# Mutating an antibody Fv against a MoaD/ThiS family protein

The target is a MoaD/ThiS family protein from a Candidatus Bathyarchaeota archaeon.

Target sequence: MTSALIKRFKFQPNKYNAVMVKIKYIGYIASIAGVSEVNIKLEEDVKVYELLPVKDRERIIALVNGKLANWNDYVKDEDTVVFMPIIGGGQCLQ

Starting Fv, numbered sequentially along its heavy (H:) and light (L:) chains: VH: EVQLVESGGGLVQPGGSLRLSCAASGFSFKLYDMDWVRQAPGKGLEWVADVDLLDSDPIYNQRFKGRFTLSVDRSKNTLYLQMNSLRAEDTAVYYCAREQFPPHFLEYWGQGTLVTVSS VL: DIQMTQSPSSLSASVGDRVTITCKASQDISLSLAWYQQKPGKAPKLLIYSASFLDTGVPSRFSGSGSGTDFTLTISSLQPEDFATYYCQQYLILPLTFGQGTKVEIK

The predicted pose of the binder on its target:
Amino acid sequence: MTSALIKRFKFQPNKYNAVMVKIKYIGYIASIAGVSEVNIKLEEDVKVYELLPVKDRERIIALVNGKLANWNDYVKDEDTVVFMPIIGGGQCLQ
Amino acid sequence: EVQLVESGGGLVQPGGSLRLSCAASGFSFKLYDMDWVRQAPGKGLEWVADVDLLDSDPIYNQRFKGRFTLSVDRSKNTLYLQMNSLRAEDTAVYYCAREQFPPHFLEYWGQGTLVTVSS
Amino acid sequence: DIQMTQSPSSLSASVGDRVTITCKASQDISLSLAWYQQKPGKAPKLLIYSASFLDTGVPSRFSGSGSGTDFTLTISSLQPEDFATYYCQQYLILPLTFGQGTKVEIK
């Protein structure tokens, strides 16, 4: 794997126990991101919407640590963020 | 609103140096990768360098072989491109651009700043 | 390095025509392909990301397709404001590389 590809995915295999944000992209969102999961260390909190690779948010929900989140909520290290598409009348796949 | 404003372009003699600036606003500066891309008059686009704003770890197009140095001033939300040993073929408009987090396409572009290298 | 080859280098078309521009990558880039529009004296503007997704505010007459190595930008009904140069660009690996551009002229 080239250094450019490693940088792009922000993956540090030898540091799995480090404090990081885990981001999971479900369904077509993973195809757009080019990856289904990203682990990244943040030096400062960022907003939920900044971690989403898709610009149209209307048919996507975000979960932070298993709970429904707003797009302007803050994410910090140790959080798990999941983005998933809404199916039908606003129901998620889970 | 995301804004990128380049500055520092101008006329410089061959062998000279110039520092370009890209003032950024409207986003979490430490989350995104940023790039310099140039375009010679009447020509296509050429990637110059990339920096990960989290690590400040620049990667360069090898064609510039250490003549260009990218740096970041986080207190000013500003990206710099130091260009040394300039040659006539470095004449171009230099753009800064911000990548989307993933995927890494160039989502926002500045207006560009013109660098002219001539004797 | 991944080479991006666009075809044609230039074309002339009438308002209302369907215009097709192709882009070929020298190796598999999956969906990591963007299209940019550039008008004279202006910065490039993102049109399409991930091969087929329109950026916010891009008219629906623009569409993109393809995956792997072969990609297409289509303008279904050319408008006078579509006079520009179009660039494809892969973003799978560094160095980022662009096609040489396609100049679209309106007759």

All structures and outcomes here come from computation, and none reflects a measured affinity.

## Around target residues Y28 to G34

The first mutant carries L:S32F in CDR-L1, where the serine makes no steady contact with the target. The modelled interface improves. The phenylalanine packs against target G34, and elsewhere H:S28 gains contact with target V46. Glycine has no side chain, so it probably leaves a patch of backbone that a flat ring can cover and a serine cannot reach. This mutant becomes the template, the best design so far, on which further mutants are built and judged.

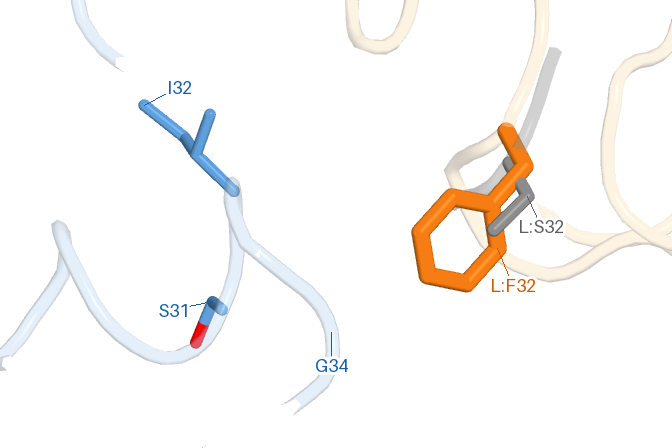
L:S32F beside target S31, I32 and G34, with the old side chain gray, the new one orange and target residues blue. Each close-up shows one of several predicted models, with close polar atoms joined by dashes; only those that persist from model to model count as bonds in the text.

H:P103Y replaces a CDR-H3 proline that rests on I32 and A33 in a target helix. Predicted binding is sharply reduced, and the template is kept. The mutant cannot be placed on the target with confidence. Tyrosine may be too bulky here, or the loop may need proline's restricted backbone to hold its shape.

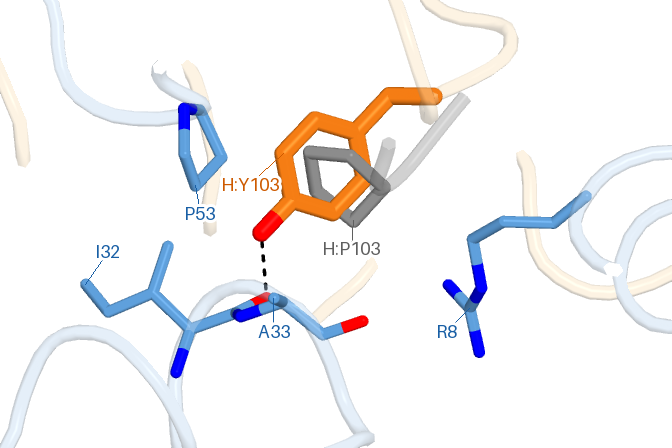
H:P103Y with target R8, I32, A33 and P53.

In CDR-L2, L:F53Y adds a hydroxyl to a ring lying against target Y28 and I32. The mutation is predicted to be tolerated, without benefit, so phenylalanine stays. Tyrosine packs on the same residues, suggesting that the ring does the work.

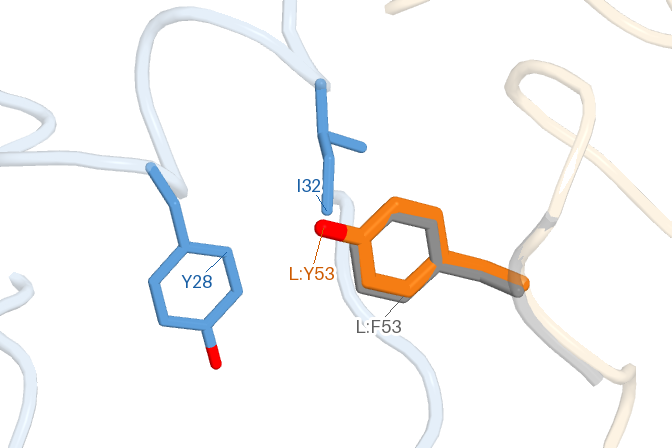
L:F53Y next to target Y28 and I32.

## The heavy-chain side of the interface

H:L54R alters a CDR-H2 leucine that packs on target I40 and E43. Predicted affinity increases, and the mutation enters the template. The arginine only grazes target K10 and I40, which does little to explain the gain. Elsewhere, H:E99 forms a salt bridge with target R8 and H:S28 loses contact with target V46, so the benefit may be indirect.

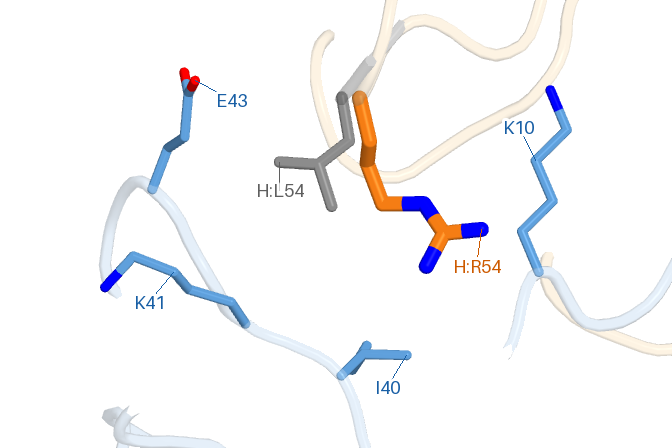
H:L54R among target K10, I40, K41 and E43.

H:S28T adds a methyl group to a CDR-H1 serine that hydrogen bonds with target E50, including through backbone. Predicted binding is essentially unchanged, and the serine is retained. Threonine preserves the bonding and packs on target E44 and V46, while H:K30 loses its packing on target E43. Either small hydroxyl side chain seems adequate.

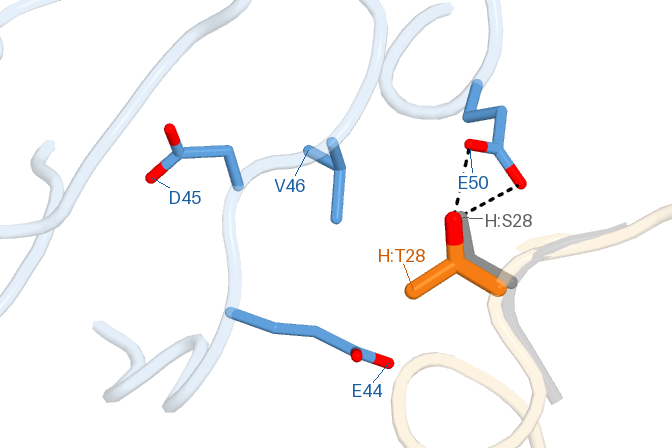
H:S28T near target E44, D45, V46 and E50.

Also in CDR-H1, H:D33N neutralizes an aspartate that forms a salt bridge with target K7. The modelled interface is about as good as before, and the template stands. The asparagine has no steady target contact, so this charge pair appears dispensable.

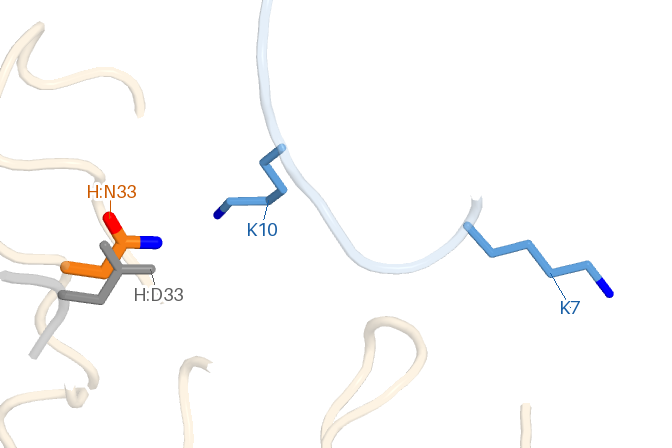
H:D33N with target K7 and K10.

H:D50N makes the same exchange in CDR-H2, at another aspartate paired with target K7. Predicted affinity hardly moves, and the mutation is set aside. The asparagine merely brushes target R8, while H:S28 regains contact with target V46. The two aspartates may cover for each other, or their exposed salt bridges may offer little advantage over contact with water.

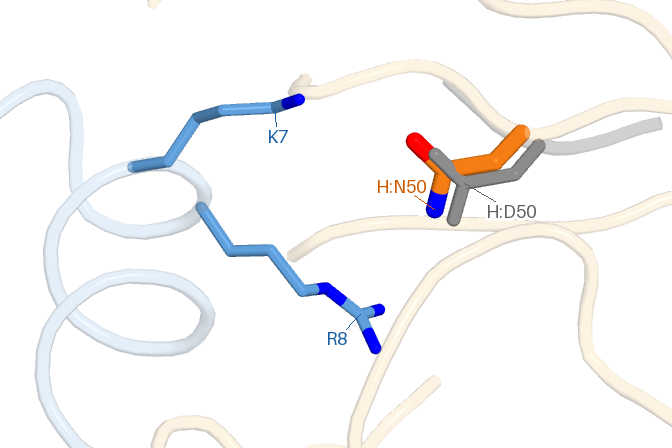
H:D50N with target K7 and R8.

## The third CDR loops and their surroundings

The next mutant combines H:F101V and L:Y91E. The CDR-H3 phenylalanine packs on target I23, I40 and L51, whereas the CDR-L3 tyrosine makes only glancing contact with target R8. The modelled interface deteriorates severely, and both mutations are discarded. No reliable binding pose emerges. Valine probably cannot fill the hydrophobic space that the ring occupies, but the glutamate could also disturb packing within the Fv. Neither is tested alone.

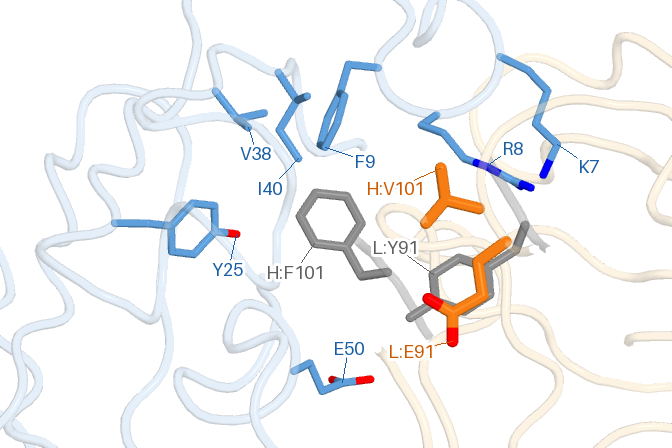
H:F101V and L:Y91E laid onto the earlier design's pose, with target K7, R8, F9, Y25, V38, I40 and E50.

L:I93D puts a negative charge in place of a CDR-L3 isoleucine that lightly touches target A4 and R8. The mutation is predicted to be advantageous and is carried forward. The aspartate is just as loosely engaged, near target S3 and A4, so direct contacts do not account for the result. An acid may suit the generally basic N-terminal region of the target better than a poorly buried hydrophobic group.

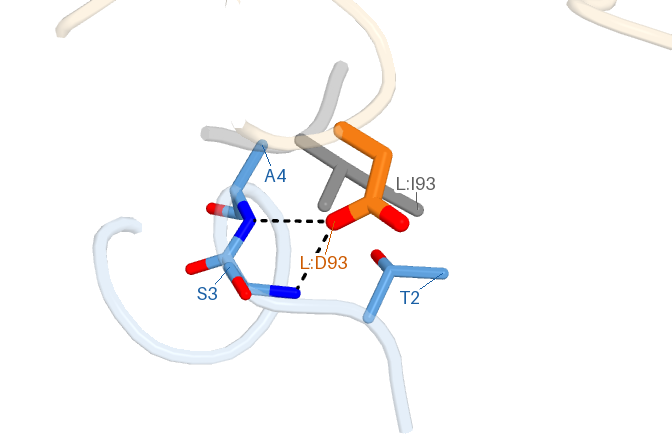
L:I93D beside target T2, S3 and A4.

## Charged contacts and the light-chain loops

H:K30R exchanges a CDR-H1 lysine that packs against target E43 and forms a salt bridge with it. Predicted binding stays level, so lysine remains. Arginine makes the same contacts, although H:D55 loses a salt bridge with target K10. Either long, positive side chain appears to suit this glutamate.

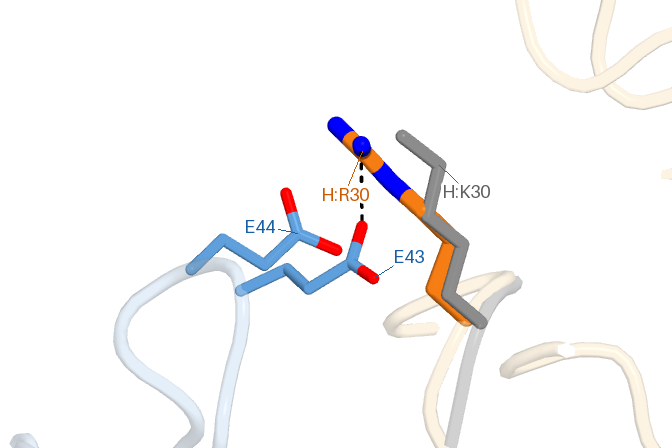
H:K30R facing target E43 and E44.

L:F32Y and L:L94T arrive together. The phenylalanine covers target G34, and the CDR-L3 leucine skims target S3, A4 and K7. The pair is predicted to be tolerated but no better, leaving the template as it is. Tyrosine keeps the packing and adds a hydrogen bond to the backbone of target S31, while threonine barely reaches target R8. H:D57 gains packing on target K10, but H:D52 and H:D55 lose their salt bridges to it. These changes may cancel, or each may matter little.

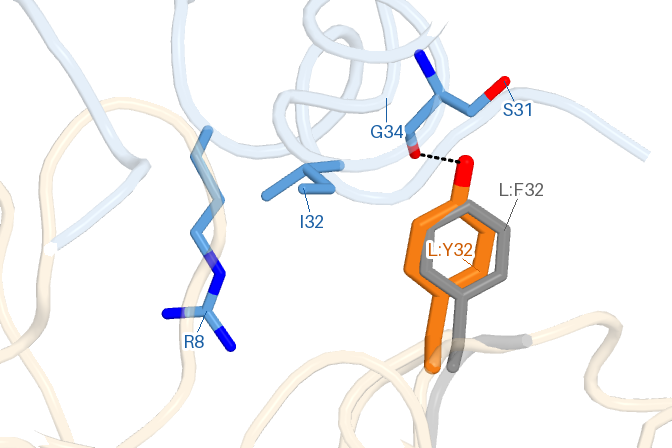
L:F32Y with target R8, S31, I32 and G34.

Another double mutant pairs L:L54S with L:D55K in CDR-L2. The leucine scarcely touches target K55, and the aspartate forms a salt bridge with it. Predicted affinity decreases steeply, and neither mutation is kept. The model no longer settles on a dependable pose. Replacing an attraction with two neighboring positive charges is a likely cause, though losing the leucine could also loosen the loop.

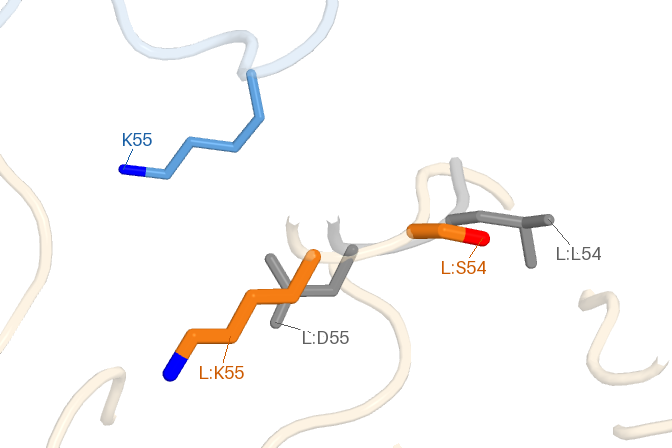
L:D55K and L:L54S near target K55.

## Near target residues L52 to K55 and the N-terminus

H:Q100M is combined with L:L92I. The CDR-H3 glutamine hydrogen bonds to the backbone of target L52 and packs on target P53, while the CDR-L3 leucine sits loosely by target T2, A4, L5 and R8. Together the mutations are expected to enhance affinity, and both join the template. Methionine gives up the hydrogen bond but packs on target P53 and K55, and isoleucine packs on target T2. H:P103 also gains packing on target A33, while H:D55 loses its salt bridge with target K10. A flexible nonpolar chain plausibly suits a proline ring and the hydrocarbon stem of a lysine, but the credit cannot be assigned to either mutation alone.

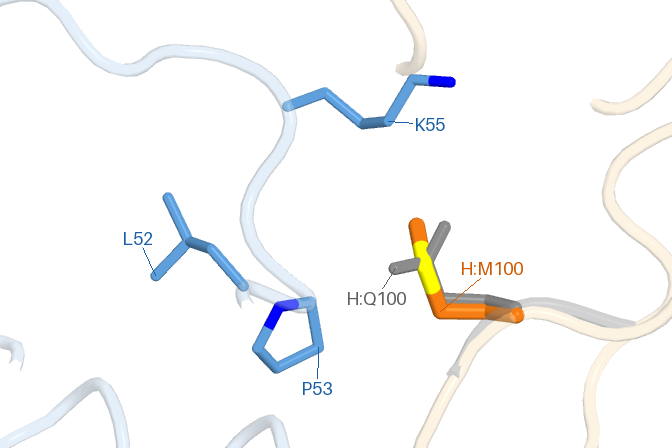
H:Q100M with target L52, P53 and K55.

H:D52T, at a CDR-H2 aspartate that now has no steady target contact, is paired with L:F32Y, at the ring over target G34. Predicted binding is about unchanged, and the template is retained. Threonine finds no steady partner, and tyrosine again packs on target G34 and bonds to the backbone of target S31. Packing is lost between H:K30 and target E43 and between L:I92 and target T2. In both of its pairings, the tyrosine's extra hydrogen bond comes with no net gain.

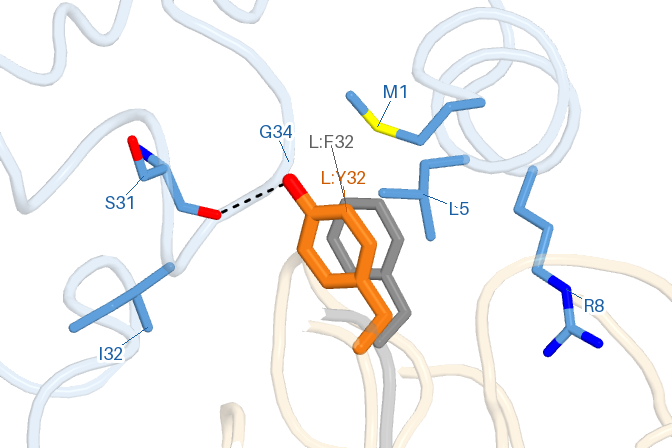
L:F32Y with target M1, L5, R8, S31, I32 and G34.

L:D55S replaces the aspartate paired with target K55 by a small, neutral residue. The mutation is predicted to be damaging, and the aspartate stays. Serine hardly touches the lysine, and packing is also lost between H:M100 and target K55 and between L:I92 and target T2. The salt bridge may hold the lysine where its neighbors can pack on it. This fits the larger loss in the double mutant that reverses the charge.

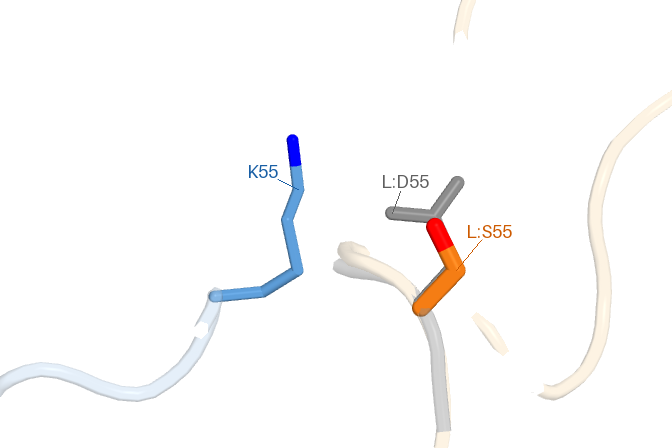
L:D55S beside target K55.

## The complex as a whole

The best design carries H:L54R, H:Q100M, L:S32F, L:L92I and L:I93D. Its modelled interface is confidently placed and greatly improved over that of the starting Fv.

Final sequence: VH: EVQLVESGGGLVQPGGSLRLSCAASGFSFKLYDMDWVRQAPGKGLEWVADVDLRDSDPIYNQRFKGRFTLSVDRSKNTLYLQMNSLRAEDTAVYYCAREMFPPHFLEYWGQGTLVTVSS VL: DIQMTQSPSSLSASVGDRVTITCKASQDISLFLAWYQQKPGKAPKLLIYSASFLDTGVPSRFSGSGSGTDFTLTISSLQPEDFATYYCQQYIDLPLTFGQGTKVEIK

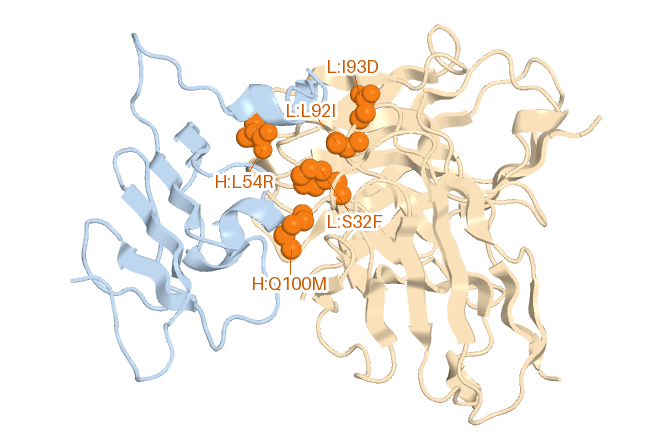
The whole final complex, with the target pale blue, the binder pale orange and side chains that differ from the start as orange spheres.

The predictions favor a hydrophobic CDR-H3, with H:F101 against target I23, I40 and L51, and compact prolines at H:102 and H:103 over target A33 and P53. On the light chain they favor aromatic rings at L:32, over target G34, and at L:53, against target Y28 and I32. Phenylalanine suffices at both.

Target K55 is best served by an acid at L:55, and is also contacted by H:E107, H:M100 and L:Y49. A small hydroxyl residue at H:28 suits target E50, and lysine or arginine at H:30 suits target E43. The individual salt bridges to target K7 seem less important. At the margins, the predictions prefer arginine at H:54 and aspartate at L:93, for reasons the contacts leave unclear. They support H:M100 and L:I92 only as a pair.

The changes they disfavor are a bulky ring at H:103, removal of the negative charge at L:55, and shrinking H:F101 while placing an acid at L:91.